Client: The target is a universal stress protein from Alphaproteobacteria: MPSSRVFLVVVDDSPEMRAALRFACRRARSSGGQVALLRVIEPAEYQHFASIGNLMRQEARQAAEELLDRLAGEVNSVSGHMPVLYVREGDPREELIKVITEEPSISVLVLGADTGSKGPGPLVTALTGKYVGKLRVPVTIVPGSLTAEQIDQIT

The starting nanobody is: QVQLQESGGGLVQAGGSLRLSCTASGRTSSIYIMGWFRQAPGKDREFVAAIGWRTGSTDNAGSVKGRFTISRDNAKNTVYLQMNSLKPEDTAVYYCAARGIRFSYSESAYDYWGQGTQVTVSS

Predicted structure:
């Protein structure tokens, strides 16, 4: 009947990501849609460990897989479906745009905003500024300060 | 918020062996690589060996391959460096180091360092 919505969440281990994730899961459940998770692995830039790049890449990949496995369990529990999982390597801003471009089924991007004094975070900053012209989907920005109960009341 | 404590250094004759230990405390769930660096007098600090906390994969500097073995005991949050066939040129202060994982895209990752332990190899 209607096309299924796919809510993309860019994941890390931050509290604001958790708010975005719950919002996306709740919206997917109420709309019969799905959640997609993107983890971006950034290249090593630390002087002392840079010479062991293959070891660092292996560890970063394993850490990303463990994060995604944990979050997939949560997505399945809250949304009723296992998410689609993406792992990319590079700059999170660039890789996010690439995934949205390459995966036409993605219909909404959901981002968490840090509500502290340092601003909302690099992805929100980029996608409300320099990168906004590259978006083909709406963006929902979820304040990181929202509790699970507050999110449930609006979804 | 991770502290690293080395032990096991000392004086040993050429051809001998030593085992260094490094125990991590604090927020050890944030560690994804641990390893050893060394610094001889008048020289730059150099990489010795590293191990991936999750995979157990290792990498050794060419100068110590076949002689040094890095290993881990995740239950004790401890990394070991078994040093065999020691040479006078292995004399240095050995530093344990750890690389922490980034928790969020807005955080910077930190490297953690121990205080160092002296290894002296006499001829």
């Amino acid at each position: 009947m209607p096309s299924s919505r796919v809510f993309l969440v860019v994941v890390d281990d931050s509290p604001e990501m958790r708010a975005a994730l719950r919002f996306a899961c709740r919206r997917a459940r109420s709309s019969g849609g799905q959640v997609a998770l993107l983890r971006v692995i950034e290249p090593a830039e630390y002087q002392h460990f840079a010479s062991i790049g293959n070891l660092m890449r292996q560890e970063a990949r394993q850490a990303a897989e463990e994060l995604l496995d944990r979050l997939a369990g949560e997505v399945n529990s809250v949304s009723g479906h296992m998410p689609v999982l993406y792992v990319r390597e590079g700059d999170p801003r660039e890789e996010l745009i690439k995934v949205i471009t390459e995966e036409p089924s993605i219909s909404v991007l959901v981002l968490g905003a840090d509500t502290g004094s340092k601003g909302p975070g690099p992805l929100v900053t980029a996608l409300t500024g320099k990168y906004v012209g590259k978006l083909r989907v709406p963006v929902t920005i979820v304040p990181g300060s929202l509790t699970a109960e507050q999110i449930d009341q609006i979804t | 918020q991770v502290q690293l404590q080395e032990s096991g250094g000392g004086l040993v004759q050429a051809g001998g062996s030593l085992r260094l230990s490094c125990t991590a405390s604090g927020r050890t769930s944030s560690i994804y690589i641990m390893g050893w660096f060394r610094q001889a007098p008048g020289k730059d600090r150099e990489f010795v060996a590293a191990i991936g906390w999750r995979t157990g994969s290792t990498d050794n500097a060419g100068s110590v391959k076949g002689r040094f073995t890095i290993s881990r005991d995740n239950a004790k949050n401890t990394v070991y460096l078994q040093m065999n066939s020691l040479k006078p040129e292995d004399t240095a202060v050995y530093y344990c180091a750890a690389r922490g994982i980034r928790f969020s895209y807005s955080e910077s990752a930190y490297d953690y360092w121990g205080q160092g332990t002296q290894v002296t190899v006499s001829s």

Consultant: All structures and binding effects here are model predictions, not measurements.

Client: Numbering each chain sequentially, does the binder's Y32->S + R102->K improve or worsen binding?

Consultant: It is predicted to improve it, so this becomes the incumbent. In CDR1, serine only grazes target E59, where tyrosine rested. In CDR3, lysine keeps the salt bridge to target E42 and adds packing against it. Either replacement could be responsible.

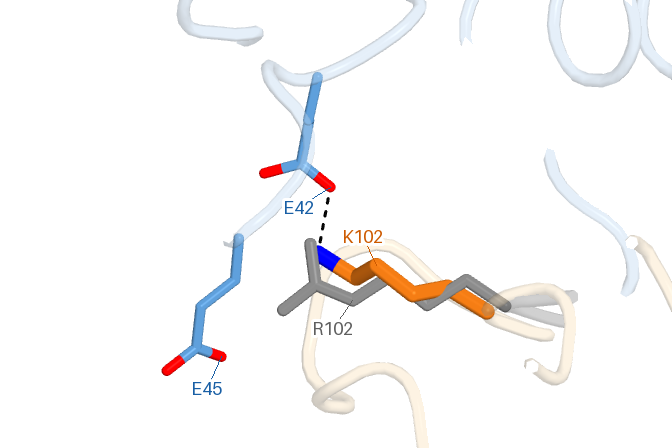
R102->K near target E42 and E45, with the old side chain gray, the new one orange and target residues blue. Throughout, dashed lines are the polar contacts of just the one model drawn; only those that persist from model to model count as bonds in the text.

Client: What happens when the binder carries Y105->I + S106->V?

Consultant: Predicted binding deteriorates sharply. CDR3's Y105 nestles among target V10, V11, D12, V40, P92 and L123, hydrogen-bonding to the V11 and V40 backbone. Isolyl packing reaches only P92, P122 and L123, and those bonds vanish, the likely cost. V106 meets target P122 as serine did.

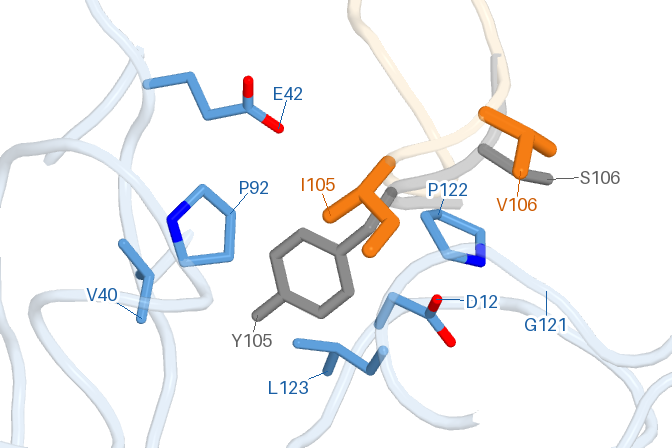
Y105->I + S106->V with target D12, V40, P92, P122 and L123.

Client: Is R54->K + S57->N predicted to beat the incumbent?

Consultant: No, it is a large step backward. These CDR2 residues keep their salt bridge to target E66 and hydrogen bond to Q58, but the binder settles differently, pulling its I33 off target F49 and I52. The local contacts don't explain the loss.

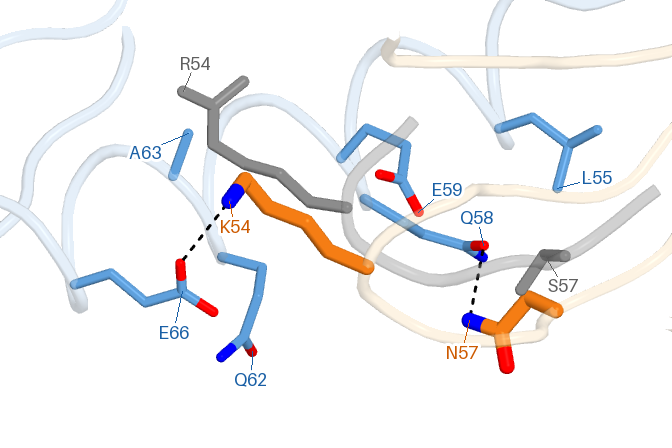
R54->K + S57->N with target Q58, E59 and E66.

Client: What is the expected effect of R54->H + D59->H + D111->V?

Consultant: It is expected to diminish binding. Histidine at 54, shorter and mostly uncharged, loses the salt bridge to target E66, a plausible cause. The other replacements keep their contacts with target I52 and F49.

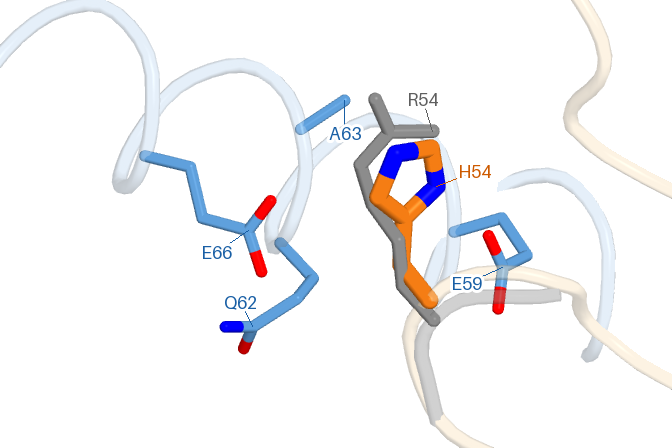
R54->H with target E59, Q62, A63 and E66.

Client: Does R99->Y + D111->I help or hurt?

Consultant: Neither; the prediction looks neutral, so the incumbent stays. In CDR3, tyrosine gives up arginine's hydrogen bond to the target's E45 backbone and trades F49 for I52, keeping M56. I111 also leaves target F49. This patch seems to tolerate rearrangement.

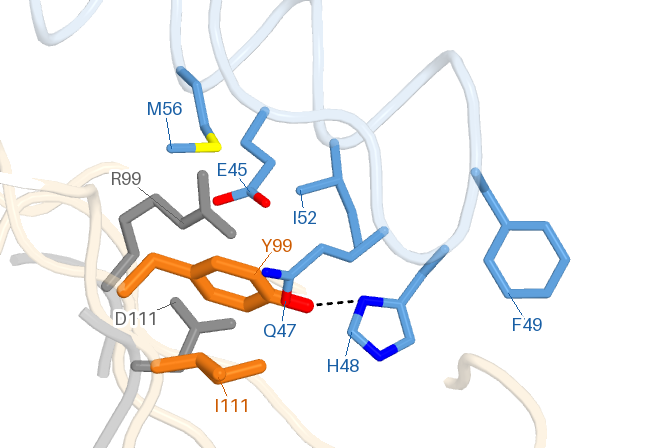
R99->Y + D111->I with target E45, F49, I52 and M56.

Client: What happens with D59->L + D111->T?

Consultant: Predicted binding stays level, and neither is kept. Leucine lies against target I52 and threonine against F49, as the aspartates did, suggesting neither charge is essential.

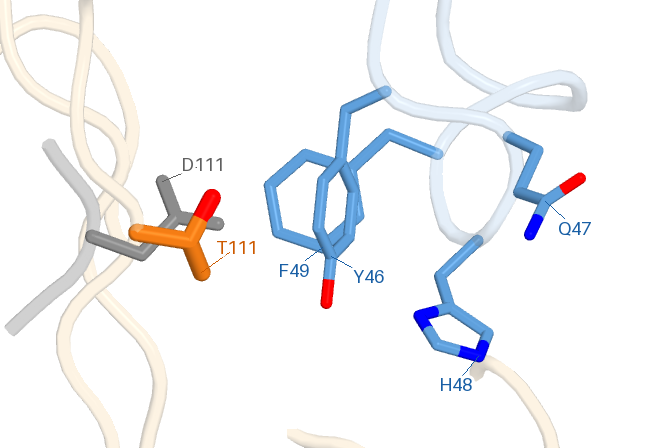
D111->T near target H48 and F49.

Client: Would G52->P + D111->Q improve on the incumbent?

Consultant: No, it is predicted to be far worse, with no reliable placement of the binder. G52 sits just off target L55 and E59. Rigid proline may distort CDR2 there, though its effect isn't isolated.

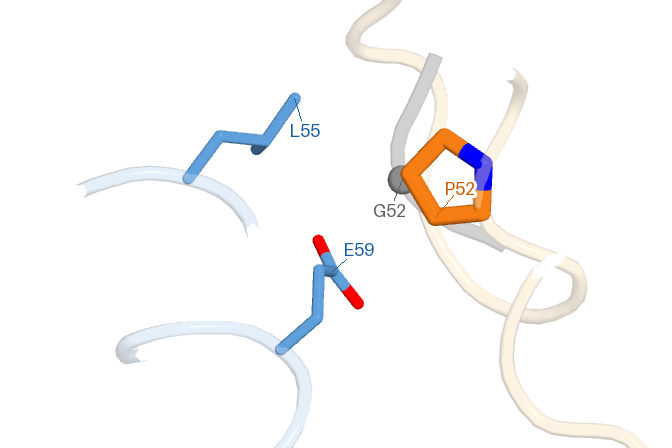
G52->P near target L55 and E59.

Client: What should I expect from W53->Y + Y105->I?

Consultant: Weaker predicted binding. Position 53 keeps its backbone hydrogen bond to target E59. I105 retains one to target D12 but loses those to V11, R39 and V40, which again points to the missing tyrosine.

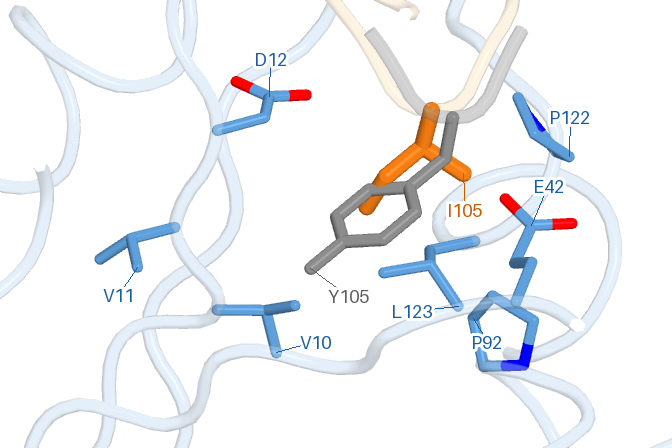
Y105->I with target V10, V11, D12, P92 and L123.

Client: Is S32->Y + T55->V + Y105->P better or worse?

Consultant: Much worse, by prediction. Tyrosine at 32 spreads across target M56, E59, A60 and A63, but valine lacks the hydroxyl that T55 offered target E59. Proline at 105 makes no lasting contact, probably the heaviest loss.

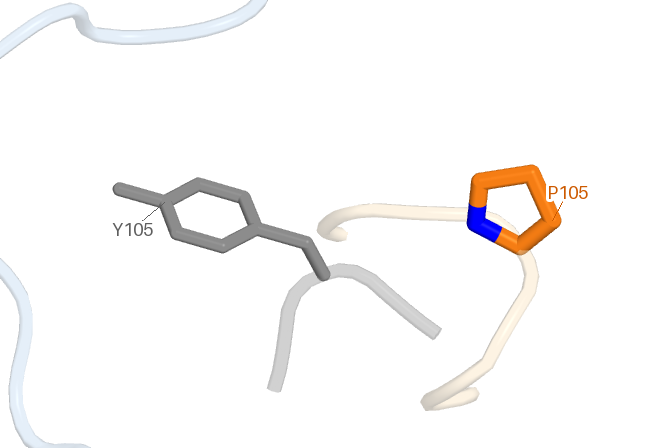
Y105->P, with the old binder laid onto the new pose.

Client: How does binding respond to S32->A + F103->T?

Consultant: It is predicted to improve, and both carry forward. Alanine rests against target M56 and E59, perhaps suiting the methionine better than polar serine. Position 103 bonds to target D13 backbone to backbone, which threonine manages without a ring. The credit can't be divided.

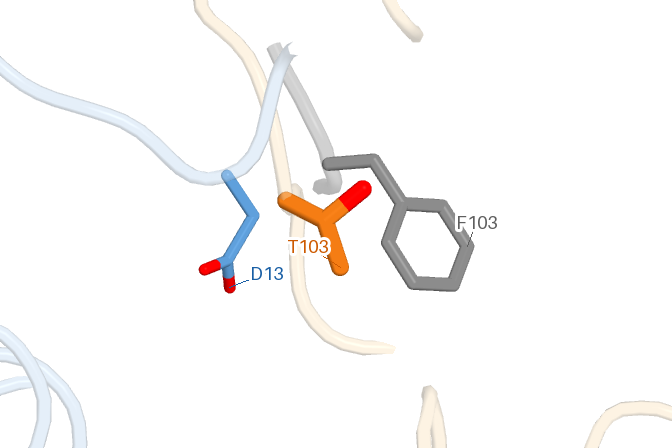
F103->T beside target D13.

Client: Does I33->L + G100->E + D111->Q come out ahead?

Consultant: Yes, a predicted improvement and the new incumbent. L33 keeps target L55 and M56 but releases I52, E100 only skims M56, as glycine did, and Q111 loses contact with H48. The benefit may be indirect: binder F47 gains target F49, D59 gains S51, and K102's backbone bonds to R39.

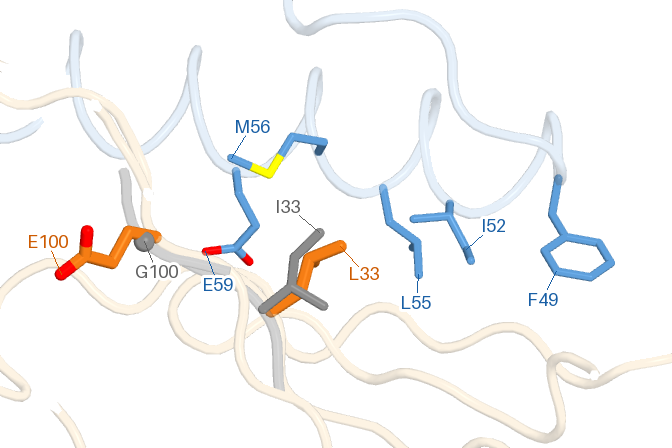
I33->L + G100->E with target I52, L55 and M56.

Client: What effect is expected from L33->I + R54->K + G56->N?

Consultant: It is expected to diminish binding greatly. Positions 33 and 54 keep their partners, and N56 loses glycine's faint contact with target E59. The binder moves, taking framework F37 and F47 off target F49. Both R54->K variants reposition it, making lysine a suspect despite its intact salt bridge.

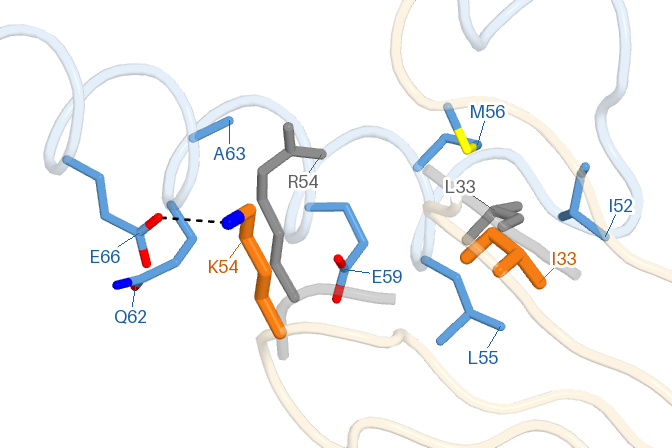
R54->K + L33->I with target L55, M56, E59 and E66.

Client: Does A32->S + A50->W + G52->Y strengthen or weaken binding?

Consultant: The prediction is a marked weakening. W50 reaches target F49 and Y52 covers I52, L55, M56 and E59, but the binder is displaced: F37 leaves target F49 and I52, and S32 hardly reaches M56. Bulky rings in CDR2 probably crowd the target helix.

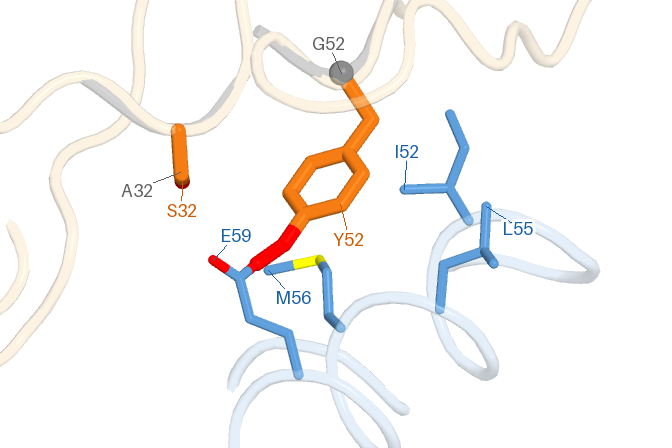
G52->Y + A32->S near target I52, L55, M56 and E59, with the old binder laid onto the new pose.

Client: What happens with A50->L + Y105->R?

Consultant: Predicted binding falls steeply. L50 picks up target I52, while binder F47 loses it. Arginine abandons the tyrosine's largely nonpolar pocket for salt bridges to target E16 and D114, which apparently cannot compensate.

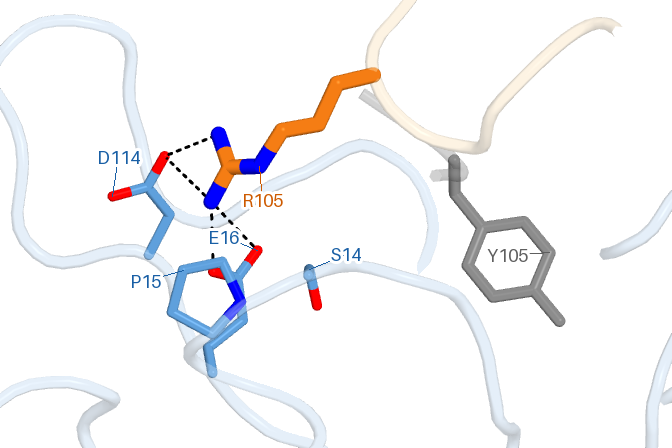
Y105->R near target E16 and D114, with the old binder laid onto the new pose.

Client: Is G52->H + S57->M an advance on the incumbent?

Consultant: No, it is predicted to be a major setback. H52 hydrogen-bonds to target E59, and M57 swaps serine's bond to target Q58 for contact with S51, I52 and L55. The binder is dislodged, and its A32 loses target M56 and E59, again suggesting little room at 52.

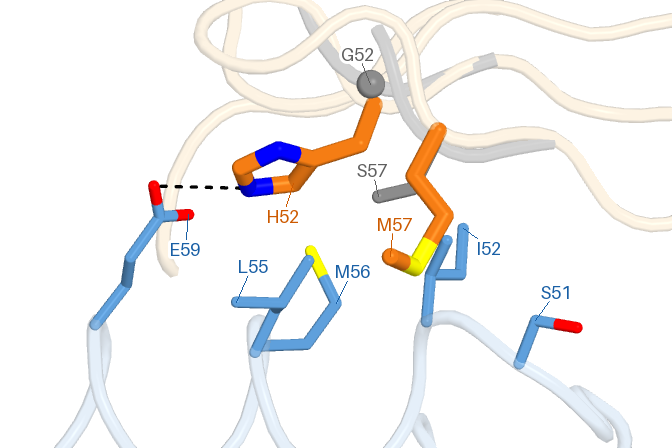
G52->H + S57->M near target I52, L55 and E59, with the old binder laid onto the new pose.

Client: And the expected effect of D59->L + Y105->M?

Consultant: It is expected to reduce binding. Leucine trades a hydrogen bond to target S51 for contact with I52. Methionine reaches target P92, P122 and L123 but cannot bond to V11, R39 or V40 as tyrosine does. D59->L appeared in a neutral round, so methionine is the likelier cause.

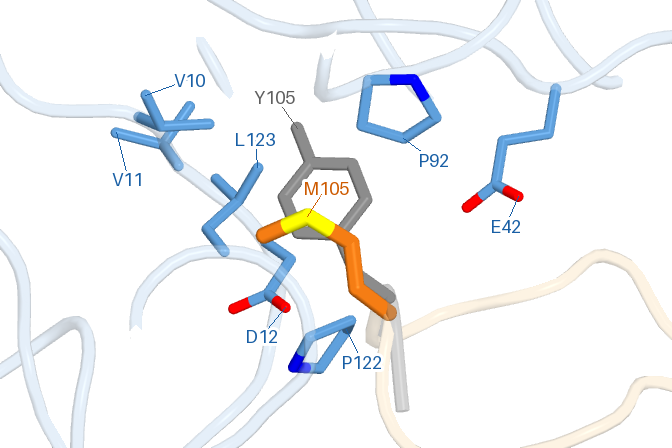
Y105->M with target V10, V11, D12, P92 and L123.

Client: Which design is best overall?

Consultant: The incumbent carrying Y32->A + I33->L + G100->E + R102->K + F103->T + D111->Q. It is predicted to bind far better than the start, with a confidently modelled interface: QVQLQESGGGLVQAGGSLRLSCTASGRTSSIALMGWFRQAPGKDREFVAAIGWRTGSTDNAGSVKGRFTISRDNAKNTVYLQMNSLKPEDTAVYYCAAREIKTSYSESAYQYWGQGTQVTVSS

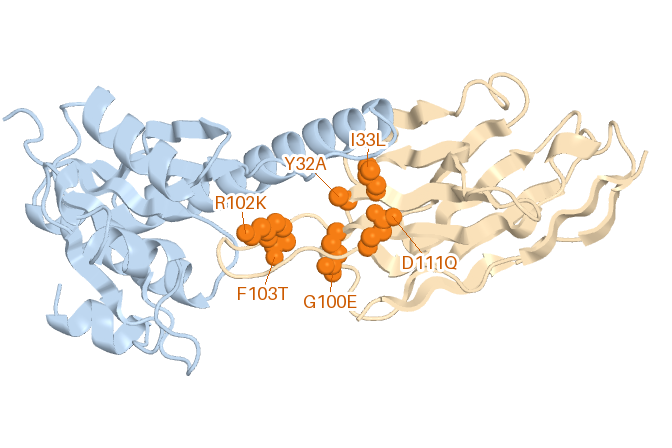
The final complex, with the target pale blue, the binder pale orange and changed side chains as orange spheres.

Client: What does this target want from a binder?

Consultant: The predictions favor tyrosine at binder 105, its ring in the pocket around target V10, V40, P92 and L123 and its hydroxyl available to the backbone. Nearby, they favor a positive residue at 102 for target E42, while 103 bonds through its backbone and needs no ring.

Along the target helix, they favor arginine at binder 54 for E66, and small hydroxyl side chains at 55 and 57 for E59 and Q58. Nonpolar binder A32, L33, F37 and F47 cover target F49, I52, L55 and M56. Binder 59, 99 and 111 look more tolerant.

Avoid replacing binder Y105, R54 or G52, or enlarging A50. Every variant doing so is predicted to bind worse, though each carries other replacements too.